Side-chain replacements in a nanobody against a flavin reductase-like protein

The target was a bacterial flavin reductase-like domain-containing protein.

Target sequence: MKEIQVKDLQLNPMTLISDGWMLITAGNEQNGFNTMTASWGHLGAIWGTNKGLPTATVYIRPQRYTKEFVDREEEFTLSFFSNDYKRQLAYLGTHSGRDEDKVAKMGLTPEFVDNTTYFKEADLVLVCRKIYKAPLVEEGFLDKKLITENYPEKDFHTMYIGEITRVLTR

Starting nanobody sequence: ELQLVESGGGLVQAGGSLTVSCAASGRTISSFHMGWSRQAPGKERELVAVIFNGGFTLYADTVKGRFTISRDNAKNTLYLQMNSLKPEDTAMYYCAARNDFSPLGDYWGQGTQVTVSG

The two are predicted to dock like this:
Amino acid sequence: MKEIQVKDLQLNPMTLISDGWMLITAGNEQNGFNTMTASWGHLGAIWGTNKGLPTATVYIRPQRYTKEFVDREEEFTLSFFSNDYKRQLAYLGTHSGRDEDKVAKMGLTPEFVDNTTYFKEADLVLVCRKIYKAPLVEEGFLDKKLITENYPEKDFHTMYIGEITRVLTR
Amino acid sequence: ELQLVESGGGLVQAGGSLTVSCAASGRTISSFHMGWSRQAPGKERELVAVIFNGGFTLYADTVKGRFTISRDNAKNTLYLQMNSLKPEDTAMYYCAARNDFSPLGDYWGQGTQVTVSG
């Protein structure tokens, strides 16, 4: 993979994330890593002095094993794949790394960069520095149907915003 | 509010076949990731099969090639066709639905019992 500048990135975040899915990964070779598939998130810009900082937003439920890794580490990555990897992403989103070495079972190759992990088979990798974290709180839902439809167990996602510091592409 | 009701369980001989169904009401199932899980007495609940809202399917290794998950959006119903049944398949079978990725479903049915004898 090669590094590019974020300003050169050409994509549609809505279909990239919702239809293409992504792996949220945190950890490193020394401390261990874990990953999970997600189909909810945002790419955009917020804060900064002259222009908004390029940022990614991810959402993680409290029971996900990967949350322990994202909470522990200063960085996380987002890895995006061609449609040929849909089975692997489906598996990684429905099985826990608590129970098995699911990355090895799916035949993905971890790559270690800076103090974080991504996957060699990815088409696009966003390396993110975690800069903001907050749980979604019940009071913030102006449309209360979102609570009943998505959180019947009250397991609200924690929102993480990361500054995109590196972009790796094929 | 999505409601899920399983049916079609029963007693079947080893090597036989059975179809279990999950009738959904309150919302359409086409927008969910739908799945079947099972729980044998004294064991933890395990994922059996998933059909994603785009139609992609995933199976547990223990049932792959024998079980088929499908859905009928017009009937708002999820199915699990179980062939070449083994005594190890004996369990309570649960239907589940989720809007996002998780090993745990947001909505669960009450389950239907499948017992494989012989």
């Amino acid at each position: 993979m090669k590094e590019i500048q974020v300003k050169d990135l050409q994509l549609n975040p809505m279909t990239l994330i919702s239809d293409g899915w992504m792996l949220i990964t945190a950890g490193n070779e020394q401390n261990g890593f874990n990953t999970m598939t997600a189909s909810w998130g945002h790419l955009g810009a917020i804060w900064g002095t002259n222009k908004g900082l390029p940022t990614a937003t991810v959402y993680i439920r409290p029971q996900r094993y990967t949350k322990e890794f994202v909470d522990r580490e200063e960085e996380f990555t987002l890895s995006f794949f061609s449609n040929d990897y849909k089975r692997q992403l489906a598996y990684l989103g429905t099985h826990s790394g608590r129970d098995e070495d699911k990355v090895a079972k799916m035949g993905l190759t971890p790559e270690f960069v800076d103090n974080t992990t991504y996957f060699k088979e990815a088409d696009l990798v966003l390396v993110c520095r975690k800069i903001y974290k907050a749980p979604l709180v019940e009071e913030g839902f102006l449309d209360k149907k979102l609570i009943t439809e998505n959180y019947p167990e009250k397991d609200f996602h924690t929102m993480y915003i990361g500054e995109i510091t590196r972009v790796l592409t094929r | 509010e999505l409601q899920l009701v399983e049916s079609g369980g029963g007693l079947v001989q080893a090597g036989g076949s059975l179809t279990v169904s999950c009738a959904a009401s309150g919302r359409t199932i086409s927008s969910f990731h739908m799945g079947w899980s099972r729980q044998a007495p004294g064991k933890e609940r395990e994922l059996v099969a998933v059909i994603f809202n785009g139609g992609f399917t995933l199976y547990a290794d223990t049932v792959k090639g024998r079980f088929t998950i499908s859905r009928d959006n017009a009937k708002n119903t999820l199915y699990l066709q179980m062939n070449s049944l083994k005594p190890e398949d004996t369990a309570m079978y649960y239907c589940a639905a989720r809007n996002d990725f998780s090993p745990l479903g947001d909505y669960w049915g009450q389950g239907t019992q499948v017992t494989v004898s012989g």

All structures and binding outcomes here are computed predictions, and none was measured in an experiment.

1. F101Y, in the nanobody's CDR3, made the modelled interaction much weaker and was dropped. The phenylalanine had nestled among target W21, T37, A38, S39 and G93, with its backbone hydrogen-bonded to target R64. Tyrosine kept all of this and added a hydrogen bond to W21, but binder Y107 lost contact with target E149, and binder D61 lost its salt bridge to target K105. The hydroxyl may have cost more to accommodate than its hydrogen bond repaid.

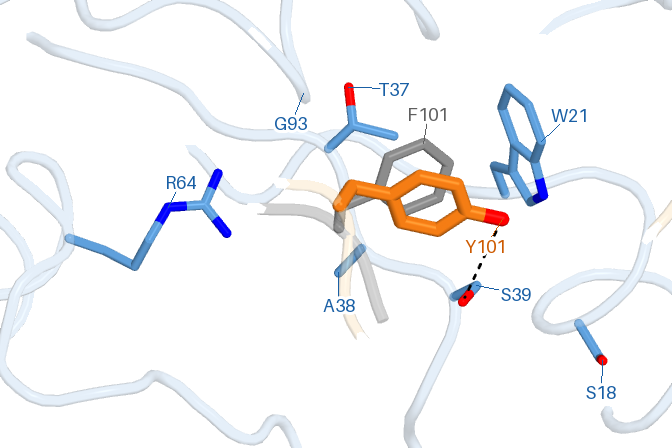
F101Y is shown with the old side chain in gray, the new one in orange and target residues, including W21, S39 and G93, in blue. Throughout, dashed lines are the polar contacts of just the one model drawn; the text counts only contacts that most of the models share.

2. With F101D, computed binding went down sharply, and phenylalanine stayed. The variant could not be placed reliably on the target, so its contacts are unknown. A short, charged side chain was probably a poor substitute for a ring lying against target W21.

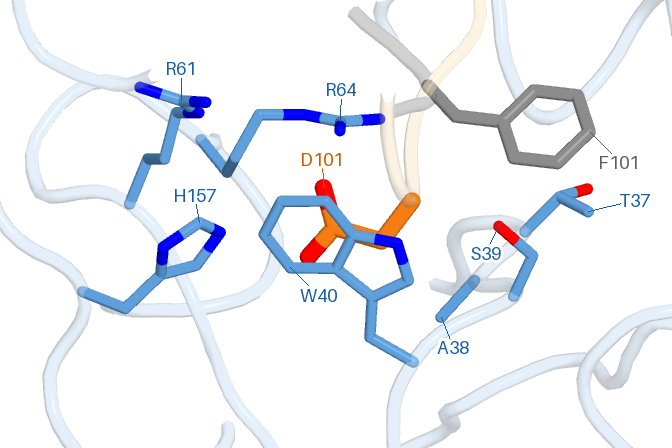
F101D is overlaid on the parent sequence's pose, near target S39, W40, R61 and R64.

3. D100E, next door in CDR3, was predicted to be tolerated, with no real change, and was not adopted. Like aspartate, glutamate rested against target W40, formed a salt bridge with R61 and hydrogen-bonded to H157. The site apparently had room for a longer acid.

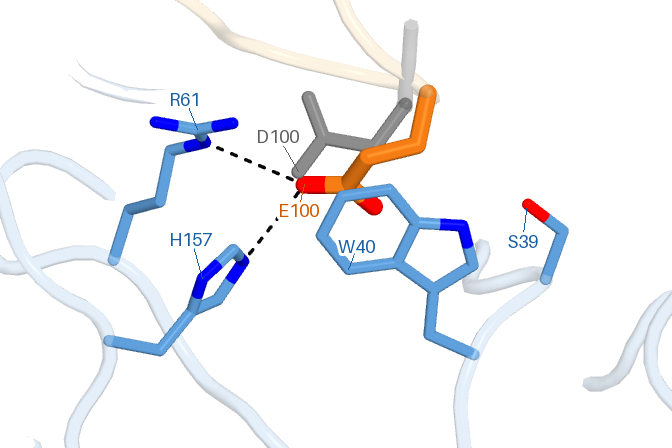
D100E is shown with target S39, W40, R61 and H157.

4. R27H, in CDR1, gave stronger predicted binding and entered the parent sequence. Arginine had lain against target E149 and formed a salt bridge with it, whereas histidine only grazed that residue. The contacts do not explain the gain.

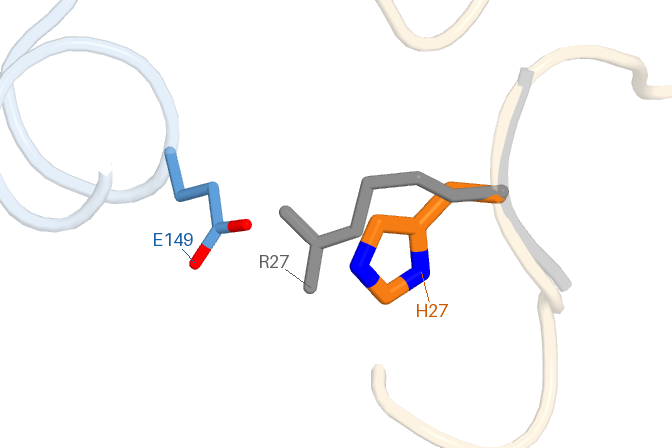
R27H is shown beside target E149.

5. D100Y weakened the modelled interaction and was discarded. In this parent sequence, the aspartate's only steady contact was with target W40. Tyrosine kept it, and also leaned on and hydrogen-bonded to target R61. Losing a negative charge near that arginine may have outweighed the added contact.

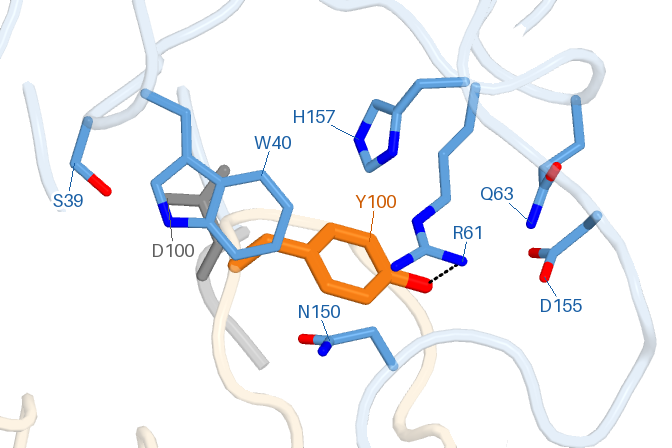
D100Y is shown among target residues including W40, R61 and H157.

6. L58Y+N99L, in CDR2 and CDR3 respectively, was predicted to be advantageous, and both replacements were carried forward. Binder L58 had touched target A90, while the larger tyrosine spread across R87, A90 and Y91 on the same helix. At binder position 99, leucine gave up a hydrogen bond to the target E149 backbone, stayed against N150 and reached P152.

   Target R87 also gained a hydrogen bond with the binder Y59 backbone and a salt bridge with binder D61, although binder Y107 lost its hydrogen bonds to the target backbone. Better surface coverage plausibly helped, but neither replacement could be credited alone.

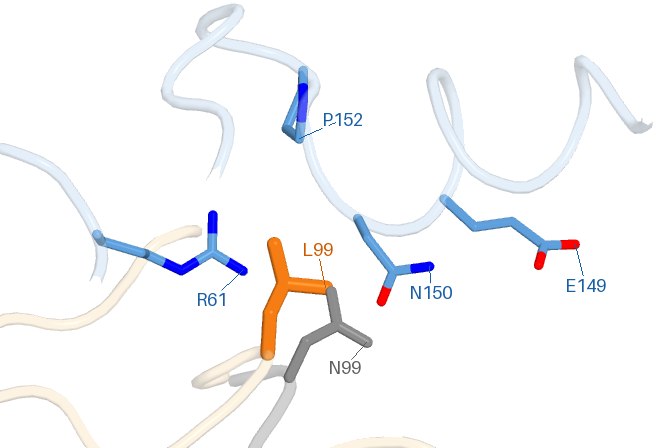
N99L is shown with target R61, E149, N150 and P152.

7. H27R restored the original CDR1 residue, and computed binding went up, making this the parent sequence. Where histidine had hardly reached target E149, arginine lay along it and hydrogen-bonded to its backbone. Since the opposite replacement had helped in step 4, the preference here seemed to depend on the residues at binder positions 58 and 99.

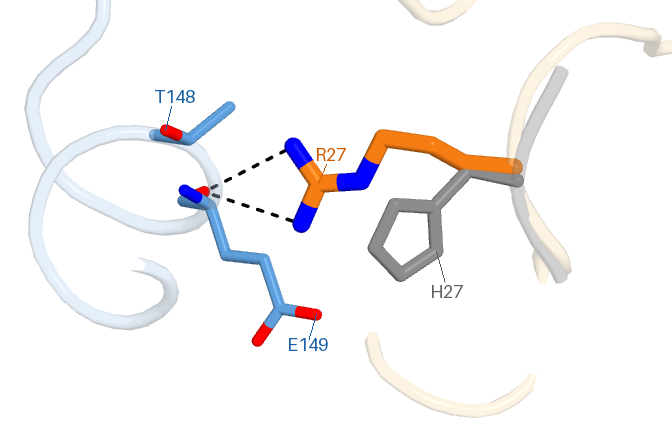
H27R is shown beside target T148 and E149.

8. F52I, in CDR2, left predicted binding far weaker and was rejected. The ring had spanned target W21, A90 and T94, but isoleucine reached only W21. The hydrogen bond between the binder Y59 backbone and target R87 also disappeared. A smaller, branched side chain apparently could not bridge the target's loop and helix.

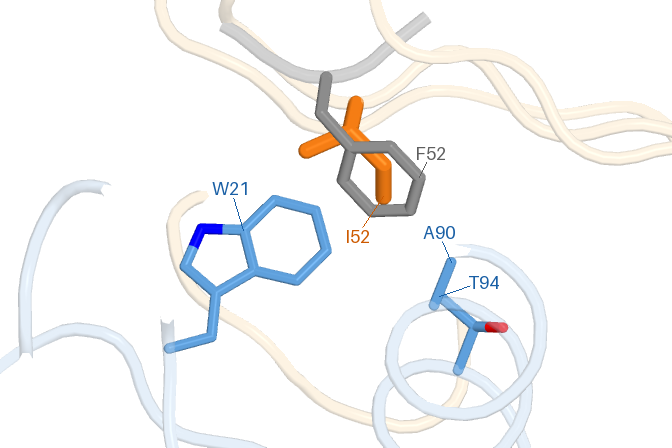
F52I is shown with target W21, A90 and T94.

9. Y107F, in CDR3, left computed binding about level, so tyrosine remained. Either ring only brushed target P152. The tyrosine's hydrogen bonds to the target had already gone in step 6, which probably made its hydroxyl dispensable.

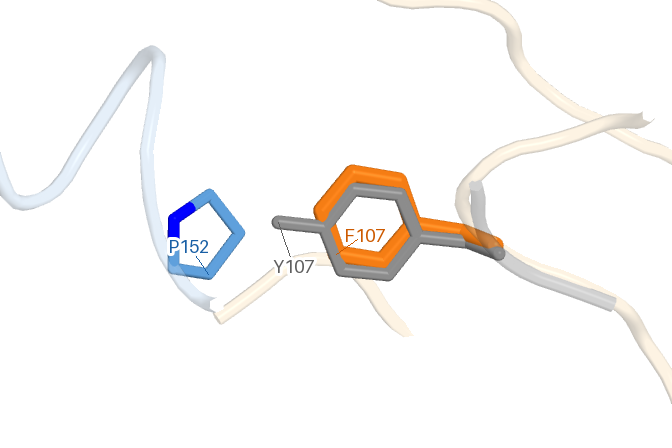
Y107F is shown beside target P152.

10. R27S+L99D, in CDR1 and CDR3, was predicted to be very damaging and was not kept. Serine lost the arginine's hydrogen bond and made only glancing contact with target T148 and E149. Aspartate gained a salt bridge to target R61 and touched W40 and N150, but no longer covered P152. This step alone could not apportion the loss.

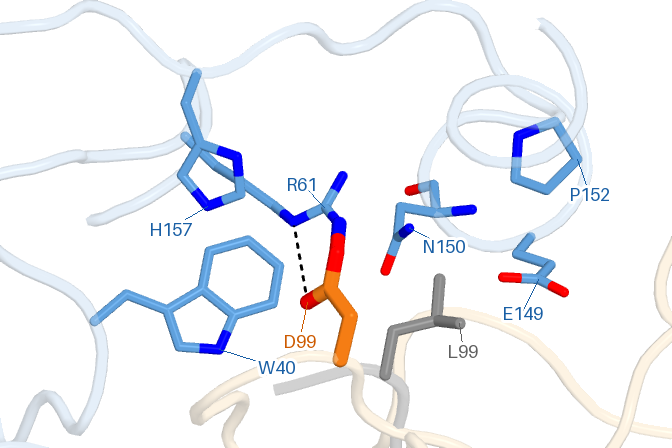
L99D is shown among target residues including W40, R61, N150 and P152.

11. With S31T+L99A, also in CDR1 and CDR3, the modelled interaction got much weaker, and the parent sequence stood. Neither residue at binder position 31 made lasting contact with the target. Alanine still touched target N150 but fell short of P152, and binder D100 stopped resting against target R61. The contacts point to the missing leucine bulk, though the replacements were not tested separately.

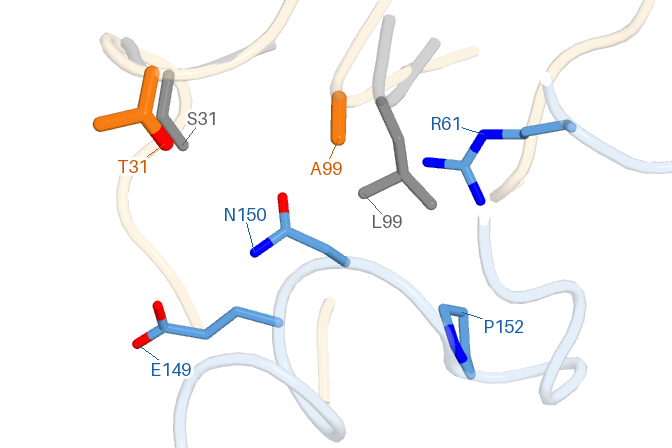
S31T+L99A is shown with target R61, E149, N150 and P152.

12. P103L, in CDR3, sent computed binding steeply down and was dropped. Proline had sat against target H95 and S96, and leucine added R64 and T94 to these. However, binder D100 lost a salt bridge to target R64, and binder framework residue L47 lost contact with target H95. Proline's compact, rigid ring may have held the loop in a shape that supported those interactions.

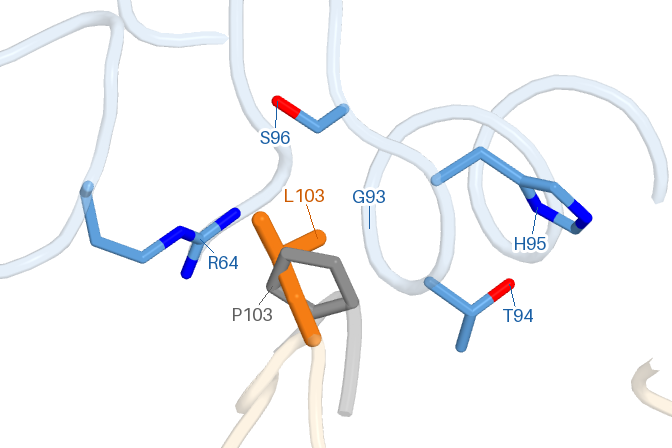
P103L is shown with target R64, G93, T94, H95 and S96.

13. T57I, in CDR2, made no appreciable difference to predicted binding and was not retained. Neither side chain engaged the target consistently, which fits the indifference to swapping a polar group for a nonpolar one.

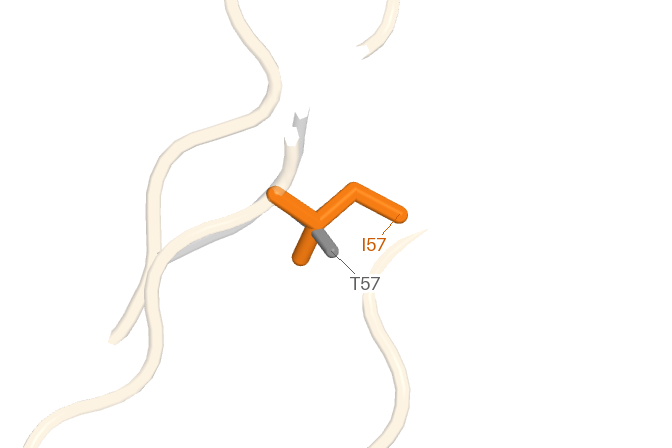
T57I is shown with no target residue close enough to be drawn.

14. L99R gave weaker predicted binding, so leucine stayed. Arginine preserved the contacts with target N150 and P152, adding a hydrogen bond to the N150 backbone and a salt bridge with D155. It also brought positive charge close to target R61, and that repulsion may have outweighed the new bonds.

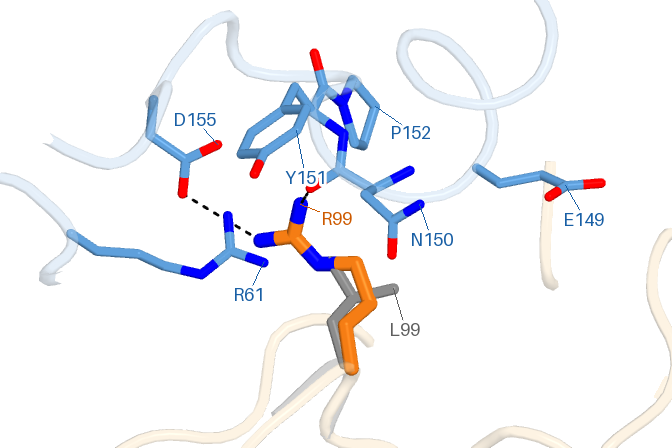
L99R is shown among target residues including R61, N150, P152 and D155.

15. L99D on its own made the modelled interaction far weaker and was rejected. Aspartate paired with target R61 but lost the leucine's contacts with N150 and P152. This replacement was therefore enough for a large loss without R27S. Taken with the arginine result, it suggested that nonpolar coverage mattered more here than a salt bridge.

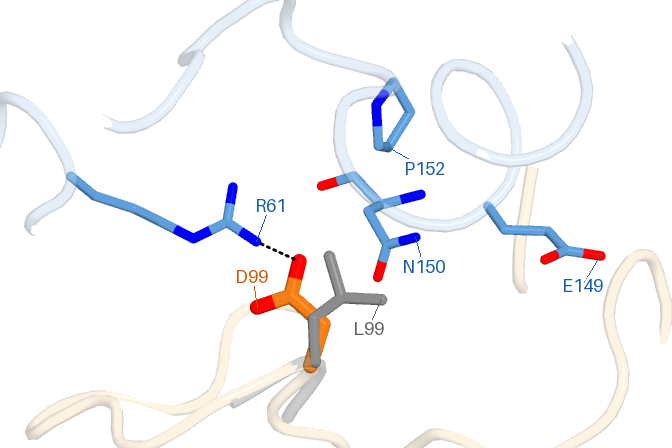
L99D is shown with target R61, E149, N150 and P152.

16. D100W was predicted to be damaging and was discarded. Aspartate had formed salt bridges with target R61 and R64 and a hydrogen bond with H157. Tryptophan lost these while spreading over target W40, R61, N150, Y151 and H157. As with tyrosine, aromatic surface seemed unable to make up for the charge.

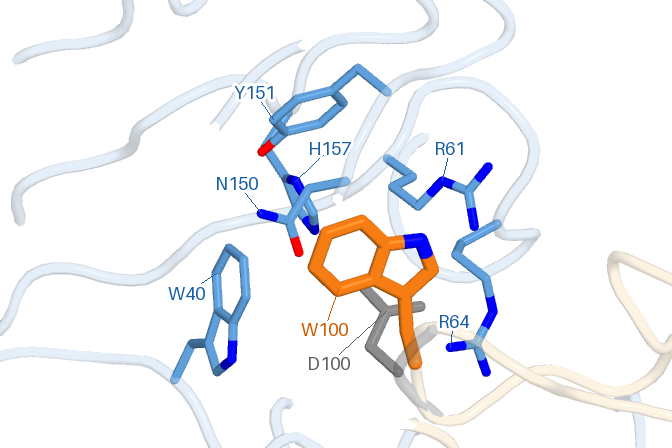
D100W is shown with target W40, R61, R64, N150, Y151 and H157.

17. F56Y, in CDR2, left the modelled interaction essentially unchanged and was not adopted. Both rings lay against target K86, R87 and A90. Tyrosine gained a hydrogen bond to the target R87 backbone but lost contact with W21, perhaps an even trade.

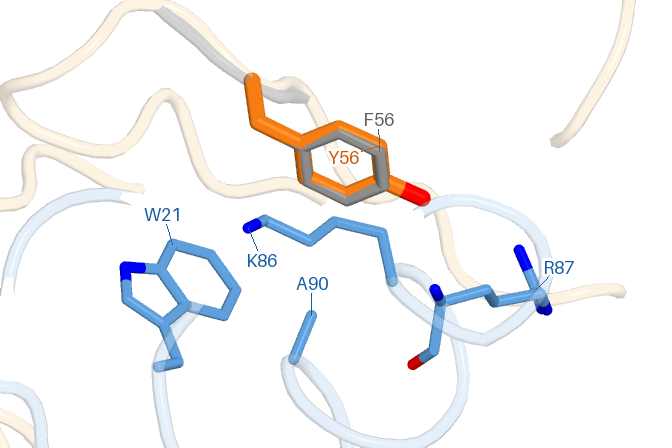
F56Y is shown with target W21, K86, R87 and A90.

The best design was the parent sequence reached in step 7. It differed from the start only by L58Y+N99L, and its predicted binding was much stronger, with a confidently modelled interface.

Final nanobody sequence: ELQLVESGGGLVQAGGSLTVSCAASGRTISSFHMGWSRQAPGKERELVAVIFNGGFTYYADTVKGRFTISRDNAKNTLYLQMNSLKPEDTAMYYCAARLDFSPLGDYWGQGTQVTVSG

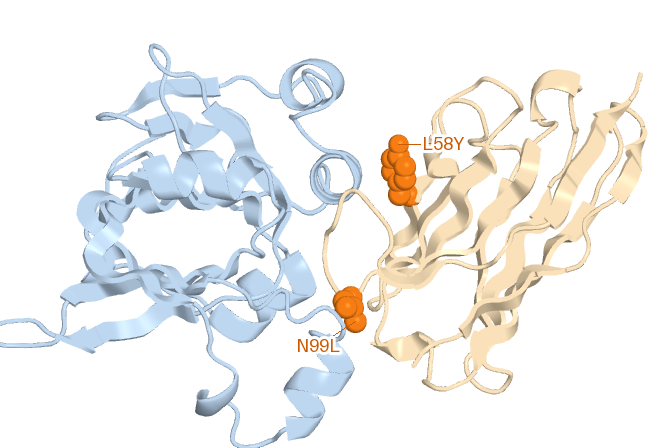
The final complex is shown with the target in pale blue, the binder in pale orange and the side chains of L58Y+N99L as orange spheres.

Against this target, the predictions favored aromatic CDR2 residues along the helical surface from target K86 to T94. That meant phenylalanine at binder position 52, phenylalanine or tyrosine at 56, and tyrosine at 58, which was tested only together with N99L. In CDR3 they favored leucine at 99 against target N150 and P152, an acid at 100 facing target R61, R64 and H157, phenylalanine at 101 beside target W21, and proline at 103 against target H95 and S96. Arginine at binder position 27, next to target E149, was preferred to histidine once binder Y58 and L99 were present, while the replacements tried at 57 and 107 mattered little.

The predictions argued against a charge at binder position 99, an aromatic ring at 100, a hydroxyl or acid at 101, and swapping out the rings at 52 and 103. Several weaker variants gained hydrogen bonds, salt bridges or contact surface, so an added contact alone was a poor guide to computed binding.